The target is a YkgJ family cysteine cluster protein from an Omnitrophica bacterium, possibly one domain of it; the binder is a nanobody. Residues are numbered sequentially along each chain as shown.

Target: MTEHIKQFVPSRVCLQCDGCCRFKSADSPWRPKLGPEESAGLAHKITGQDWLDDDGHVRALRSCGENLCRFFNPGDHTCQIYDNRPFECALYPFVLSRSPEGVDVYVHLSCPYVQDTQGSAVLEEYIGYLKGYFQTTAVLDFLGRNAALVHDYSTFFSELQHLFTIKGLRL

Starting nanobody: QVQLQESGGGLVQAGGSLRLSCAASGSSISGYLMGWYRQAPGKQRELVAVIGRPLTKYADSVKGRFTISRDNAKNTVYLQMDSLRPEDTAVYYCNALDLGADPYDYWGQGTQVTVSS

Predicted complex (target, then binder):
Amino acid sequence: MTEHIKQFVPSRVCLQCDGCCRFKSADSPWRPKLGPEESAGLAHKITGQDWLDDDGHVRALRSCGENLCRFFNPGDHTCQIYDNRPFECALYPFVLSRSPEGVDVYVHLSCPYVQDTQGSAVLEEYIGYLKGYFQTTAVLDFLGRNAALVHDYSTFFSELQHLFTIKGLRL
Amino acid sequence: QVQLQESGGGLVQAGGSLRLSCAASGSSISGYLMGWYRQAPGKQRELVAVIGRPLTKYADSVKGRFTISRDNAKNTVYLQMDSLRPEDTAVYYCNALDLGADPYDYWGQGTQVTVSS
């Protein structure tokens, strides 16, 4: 269990923005992935089956020419699991990527809230918070047990901005 | 959907300057993360610069020599290229990336820049 992360995007903005719940394809690498502890915890709250694919990503469902996160309701712009969102969803627009130096933290520049807050004290203060968060023993232990949540986003680096490298973590 | 047309490429001597333009139609550039990429023969396409609101980001190889800018009223993005080197020889492409976690992007047809020694 990870220490609860402070969310960067306010809930009222996040629940009106569906940018991280829509995908170009059903196999998009941007679909959230769950660790074993996360999927087990959600299994108690979710009816039905086949909400994860073979790689542990949340399935995207085809609807009106779009690929939507299985938990996203386009009719009222809600997330079925918002109060129990996976680590990756709670961390977004910040993402983790492998590198030769270990694990790097990036911010996704195509996030509308990032575009609105770039260069502001709000973003800079949150980056400071993240540096401390990723030095917490519980968080480092969580990432060590869930190495699959650290991806290789090198093909997307043109839309990512490097922030820092997580100290004491090699996967 | 946005359509992009690059212009301003050509032949220039090392140390010279060029200004590329990317005229957009169909949608306003203000809703996109706009960028310039380049591809030299036998190499993969690589980032040169991107511009958002107000973010700019440059590849290390061009920092201090190239400047990306935008004119929303003309719906046009520019790349000012100074102190050009033979290594800058490539086809330069304009790109518009929609906003979101997995957005579509759109490309121009490219404009050739050739820097002679």

Everything reported here, structures and outcomes alike, is computed from predicted models judged at the binding interface, not measured in a laboratory.

## Step 1: R53K/L55D/A101V

What happens if the starting design, our first reference, takes R53K and L55D in CDR2 and A101V in CDR3?

Result: the modelled interface deteriorates badly, and the reference stays. In it, R53 forms a salt bridge with target D116, L55 packs against target L109 and Q118, and A101 pairs backbone to backbone with target G19. With the swaps, the prediction settles on no trustworthy placement. One likely factor is L55D, which puts a negative charge where a greasy side chain met L109.

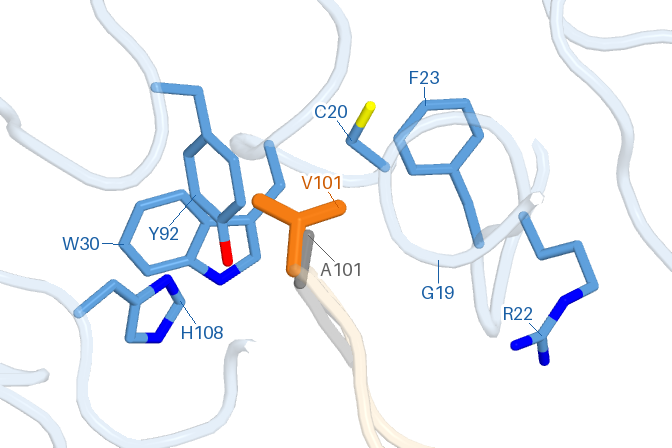
A101V close up, with the old side chain in gray, the new one in orange and target residues, including G19, C20 and Y92, in blue. These views use one predicted model apiece and draw its polar contacts as dashes; the text follows the consensus of the predictions, so the two can differ.

## Step 2: L55S/L99F

Can L55 become a small polar serine while L99, in CDR3, becomes an aromatic phenylalanine?

Result: the variant ranks level with the reference, which is kept. S55 gives up target L109 but hydrogen-bonds to target Q118. F99 touches the same target residues as L99 did: S110, P112 and Q115. Perhaps the new polar contact makes up for the lost greasy one.

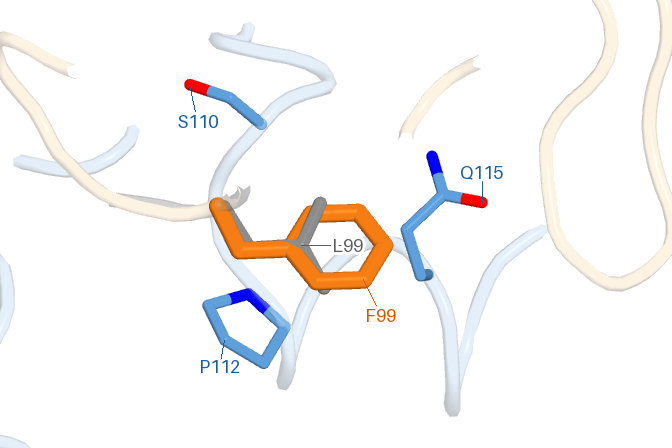
L99F beside target S110, P112 and Q115.

## Step 3: L33Q/R53F/P103I

Does the interface accept L33Q in CDR1, R53F in CDR2 and P103I in CDR3?

Result: it comes out far behind in the prediction, so the reference is unchanged. There, L33 packs on target L109, R53 bridges to target D116, and the backbone of P103 hydrogen-bonds to target K24. None of this survives in a dependable model. R53F probably hurts, since phenylalanine has no positive charge to offer D116.

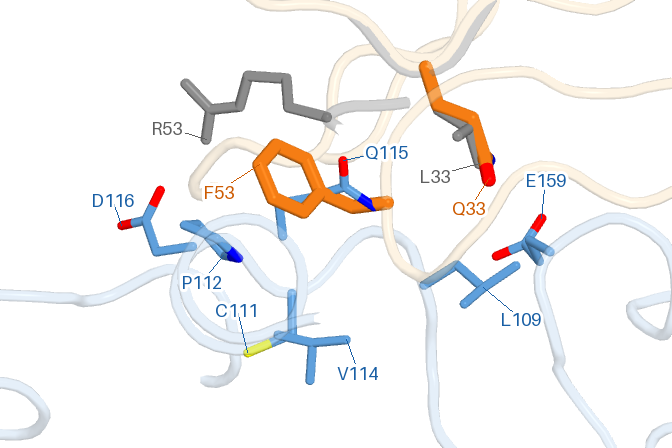
R53F and L33Q, laid onto the earlier design's pose, near target L109, Q115 and D116.

## Step 4: L33V/L55R/G100D

What if L33 is trimmed to valine, L55 becomes arginine and G100, in CDR3, becomes aspartate?

Result: this is a much poorer predicted binder, and the reference holds. G100 lies right against the target, its backbone hydrogen-bonded to S110, and the variant finds no reliable placement there. Aspartate may crowd a spot where glycine has no side chain at all, though L33V and L55R changed at the same time.

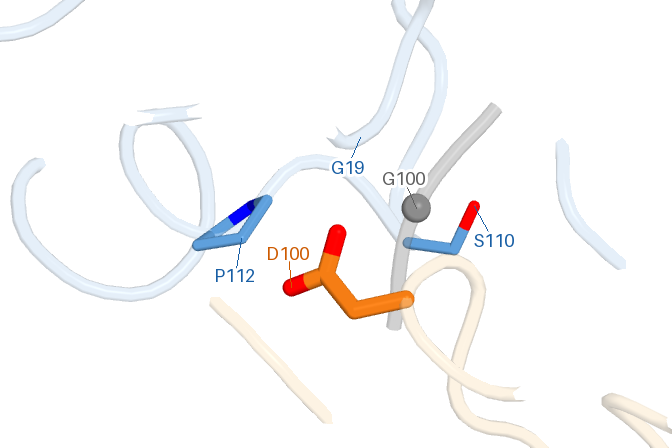
G100D, laid onto the earlier design's pose, near target G19, S110 and P112.

## Step 5: G52P/L55F/D102E

Can CDR2 take G52P and L55F while D102, in CDR3, becomes the slightly longer glutamate?

Result: the variant ranks far lower, and the reference carries on. G52 only grazes target Q115, but D102 is busy: it packs on target F23, K24 and W30, forms a salt bridge with K24, and hydrogen-bonds to S28 and to the backbone of K24. Glutamate keeps the charge, but its extra length may not suit so closely held a site.

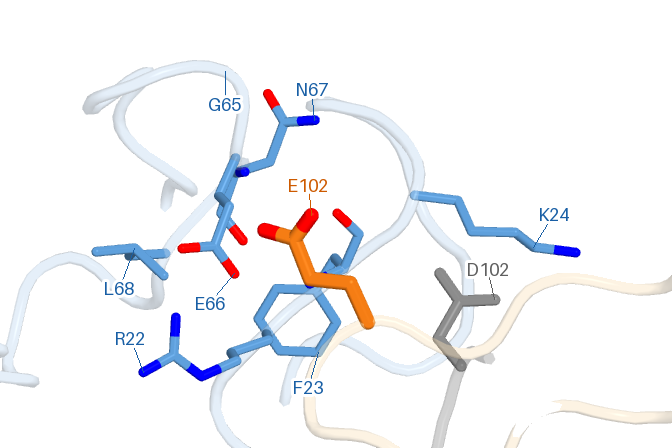
D102E, laid onto the earlier design's pose, near target R22, F23 and K24.

## Step 6: L33K/L55K/D102E

Would lysines in place of both L33 and L55 work, again alongside D102E?

Result: the modelled interface again deteriorates sharply, so nothing is carried forward. Both leucines pack on target L109 in the reference, and the variant has no pose to trust. The likely trouble is two charged side chains where the target offers a greasy one, but D102E could also be to blame.

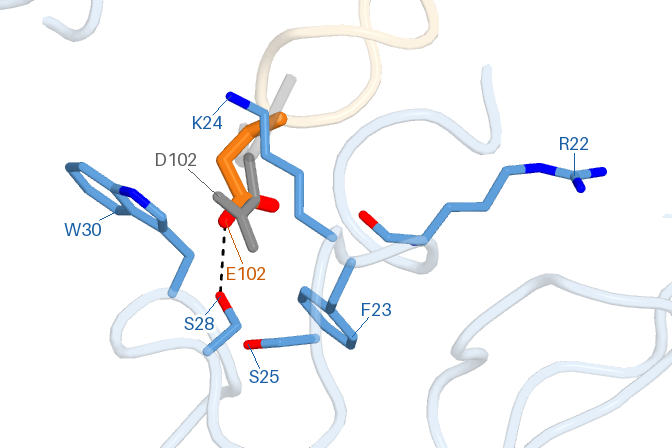
D102E near target K24, S28 and W30.

## Step 7: L97K/L99F/A101R

What do three CDR3 swaps do together: L97K, L99F and A101R?

Result: the variant is a better predicted binder and becomes the new reference. K97 still packs on target E159, and F99 holds the same three residues as L99. R101 keeps the backbone pairing with target G19 and adds W30, packing on it and hydrogen-bonding to its backbone through the side chain. That longer reach may explain the gain, but the three swaps arrived together, so none can claim it.

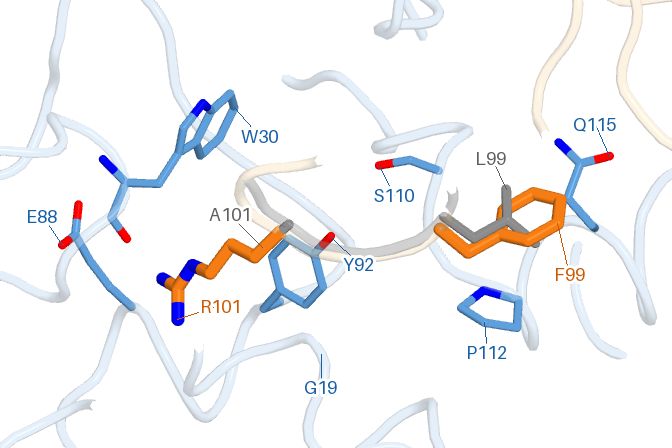
A101R and L99F near target G19, W30, Y92 and P112.

## Step 8: T56I/P103G/Y104E

With the new reference in place, can T56I in CDR2 join P103G and Y104E in CDR3?

Result: there is no real change in rank, and the reference stays. Residue 56 has no steady target contact before or after. G103 loses the backbone hydrogen bond to target K24, while E104 packs on K24 as Y104 did. Nearby, the binder's D105 gains a salt bridge with K24, but K97 now sits close to that same lysine. Attraction and repulsion around K24 may roughly cancel.

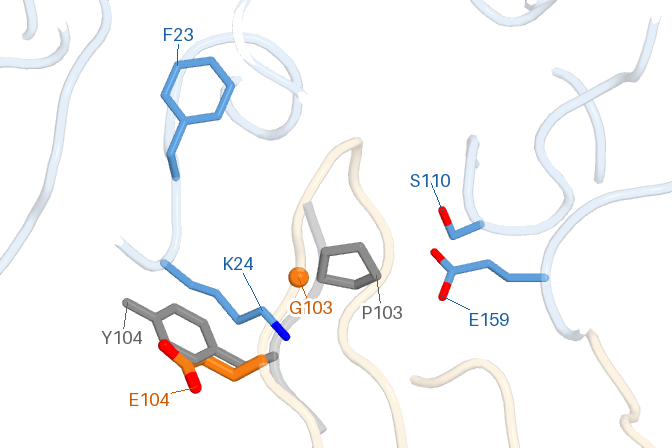
P103G and Y104E near target F23, K24 and E159.

## Step 9: G100F/D102H/Y104K

How does CDR3 fare with a phenylalanine at 100, a histidine at 102 and a lysine at 104?

Result: far behind in the prediction; the reference is untouched. It relies on G100's backbone bonds to target S110, D102's contacts around K24 and S28, and Y104 packing on K24. No credible pose replaces them. Y104K probably does harm by setting one positive charge against another at K24.

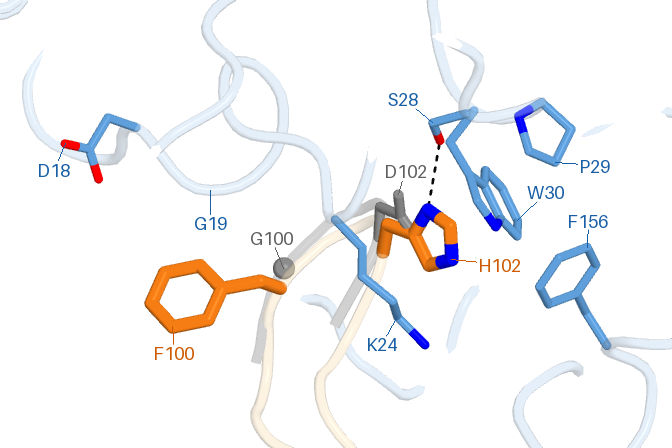
D102H and G100F near target G19, K24, S28 and W30.

## Step 10: K57Q/K97A/Y104F

Can two lysines be given up, as K57Q in CDR2 and K97A in CDR3, with Y104F alongside?

Result: the variant ranks far lower, and the reference remains. This time the model still places the binder, so the losses can be read. K57's side chain hydrogen-bonds to the backbone of target F157 and L160; Q57 keeps only L160. A97 no longer reaches target E159, and the binder's P54 loses Q118. F104 still packs on K24. Shorter side chains with less reach are a plausible cause, though these losses look modest for so large a drop.

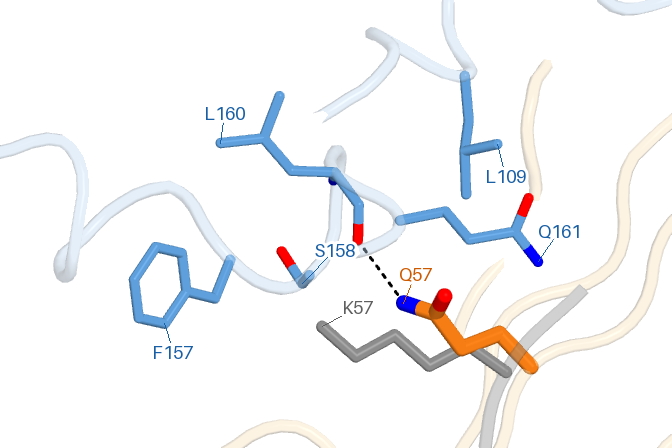
K57Q near target F157, S158 and L160.

## Step 11: D98H/G100N/D102Y

What if CDR3 takes D98H, G100N and D102Y?

Result: a much poorer predicted binder, so the reference stands. D98 makes only light contact with target S110, whereas G100 and D102 are both closely engaged, and the variant reaches no convincing arrangement. D102Y is a natural suspect, because tyrosine is much bulkier and lacks the negative charge that sits beside K24.

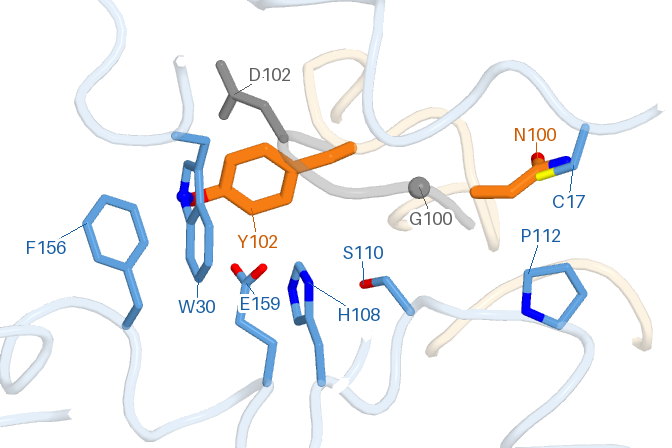
D102Y and G100N near target W30, S110 and P112.

## Step 12: G100S/R101I

Can G100 take on a small serine while R101 becomes a greasy isoleucine?

Result: the two designs rank about equal, and the reference is kept. S100 preserves the backbone bonds to target S110 and touches G19. I101 keeps the backbone pairing with G19 and loses the side-chain bond to W30, but packs on target C20, F23, W30 and Y92. The binder's D105 also gains a salt bridge with K24. Greasy packing may stand in for arginine's polar contact.

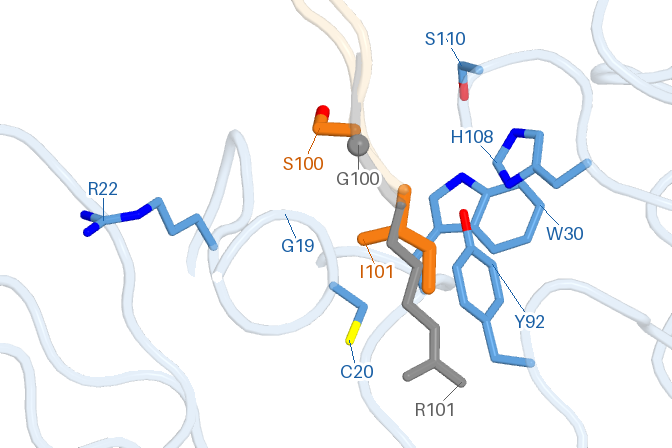
R101I and G100S near target G19, C20, W30 and S110.

## Step 13: T56N/F99Y/R101F

Does the interface tolerate T56N together with F99Y and R101F?

Result: the modelled interface falls apart, and the reference is unchanged. F99 had packed on target S110, P112 and Q115, and R101 on C20, W30 and Y92. T56 had no steady contact to lose, which points toward the two CDR3 swaps, but the contacts do not show which of them matters or why.

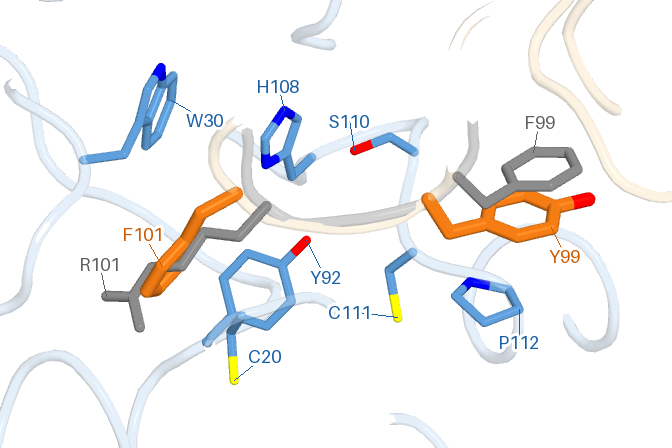
R101F and F99Y near target W30, Y92, S110 and P112.

## Step 14: P54K/Y104E

What happens when P54, in CDR2, becomes lysine and Y104 becomes glutamate?

Result: the variant comes out ahead in the prediction and is the new reference. The contact partners are the same as before: K54 packs on target Q118, and E104 on target K24. What changes is chemistry, since glutamate sets a negative charge against K24's positive one. That may help, although Y104E made no difference in other company at step 8, and P54K came with it here.

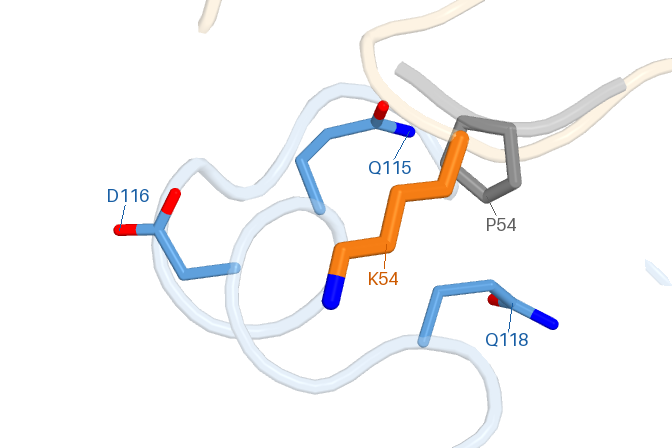
P54K near target Q115, D116 and Q118.

## Step 15: L33R/D102E/P103L

Can this reference accept L33R, D102E and P103L?

Result: it ranks far lower, and the reference holds. L33's packing on target L109, D102's network around K24 and P103's backbone bond to K24 all lose their reliable model. Arginine at 33 probably suits L109 poorly, being charged where leucine was greasy.

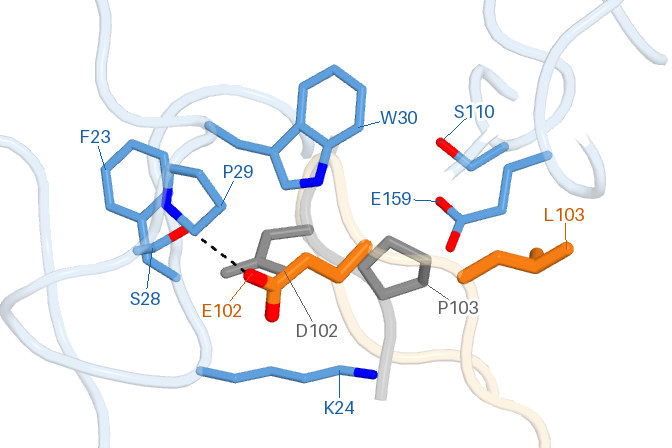
D102E and P103L near target F23, K24, S28 and W30.

## Step 16: R53H/D102E/P103D

Is histidine a workable stand-in for R53, with D102E and P103D beside it?

Result: far behind again in the prediction, so the reference stays. R53 hydrogen-bonds to target Q115 through its backbone and forms a salt bridge with D116; the variant has no sound pose to show either. Histidine is shorter and usually carries less positive charge, so it is likely a weaker partner for D116.

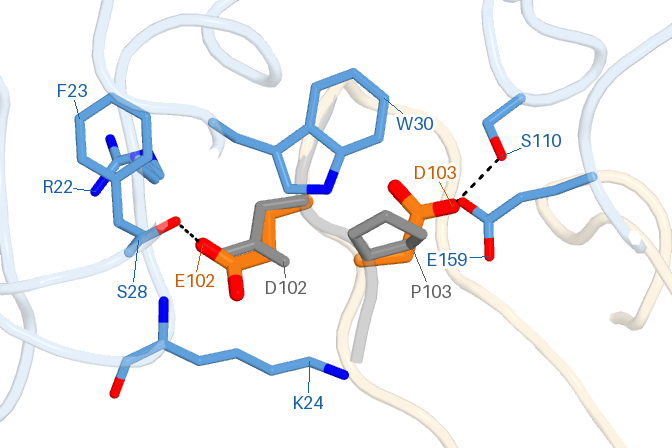
D102E and P103D near target F23, K24, S28 and W30.

## Step 17: L55S/T56I/P103G

What if L55S returns, now with T56I and P103G?

Result: the modelled interface improves, and this variant becomes the reference. S55 leaves target L109 but hydrogen-bonds to Q115 through both backbone and side chain, and still packs on Q118. K54 gains a backbone bond to Q115 and a side-chain bond to the backbone of D116. I56 makes no steady contact, and G103 loses its bond to K24. A small polar residue may simply suit the glutamines here, but the swaps were not separated.

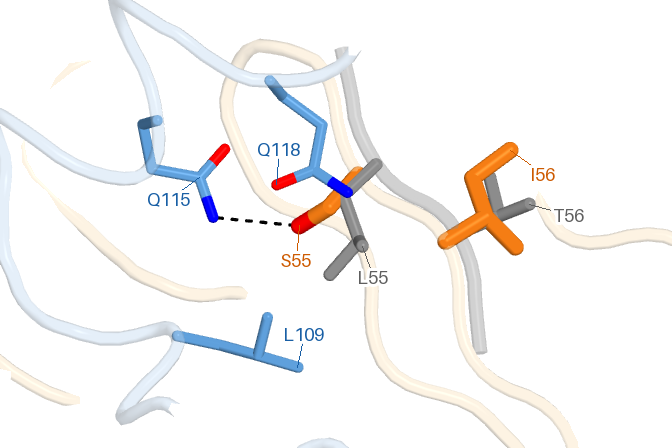
L55S and T56I near target L109, Q115 and Q118.

## Step 18: V50Y/S55Y/G100R

Can larger side chains fill in more of the surface, through V50Y, S55Y and G100R?

Result: this ranks lower, plainly though not drastically, and the reference stays. Y50 packs on target S158, and Y55 gains L109 and a hydrogen bond to Q161 but loses both bonds to Q115. R100 keeps only part of the backbone bonding to S110. Elsewhere, L33 loses S110 and E159, and K54 loses its backbone bond to Q115. R100 also sits close to target R22, where like charges probably repel.

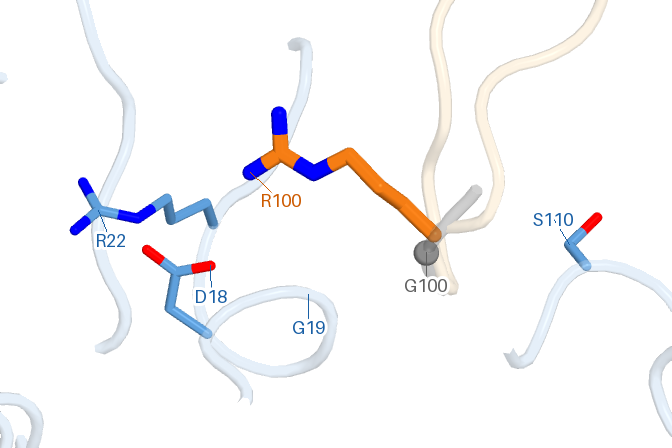
G100R near target D18, G19, R22 and S110.

## The final design

The best design overall is the one from step 17, predicted to be far better than the start.

Final nanobody: QVQLQESGGGLVQAGGSLRLSCAASGSSISGYLMGWYRQAPGKQRELVAVIGRKSIKYADSVKGRFTISRDNAKNTVYLQMDSLRPEDTAVYYCNAKDFGRDGEDYWGQGTQVTVSS

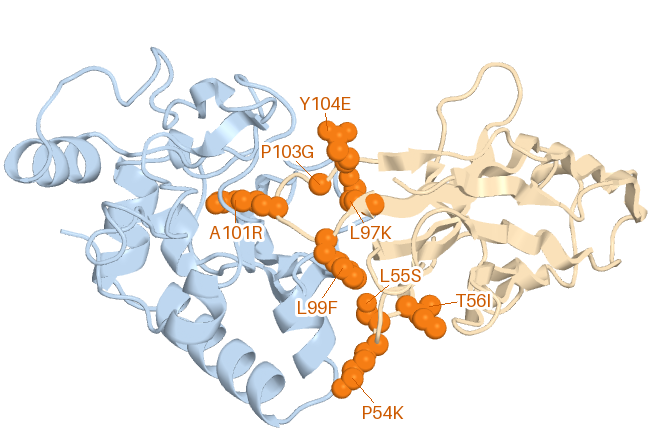
The whole final complex, target in pale blue and binder in pale orange, with side chains that differ from the start as orange spheres.

## What this target wants from a binder

The predictions favor a CDR3 that meets target K24 with negative charge. D102 is the anchor: glutamate, histidine and tyrosine there all appeared in failing sets, though never alone. E104 suits the same lysine, while a lysine at 104 is best avoided.

At 101, arginine and isoleucine both hold up beside W30 and Y92; valine and phenylalanine appeared only in failing sets. Position 99 accepts leucine or phenylalanine. Position 100 should stay small: glycine or serine keeps the backbone bonds to S110, while every larger residue came in a losing set.

In CDR2, R53 faces D116, and no replacement fared well, even lysine. K54 and S55 supply polar contacts to Q115, D116 and Q118; charged or aromatic residues at 55 appeared only in losing sets. K57 and K97 look worth keeping, for the F157–L160 backbone and for E159.

L33 should stay greasy against L109, as polar and charged substitutes, and even valine, came only with failures. Most swaps were tested in groups, so these are leanings rather than proofs.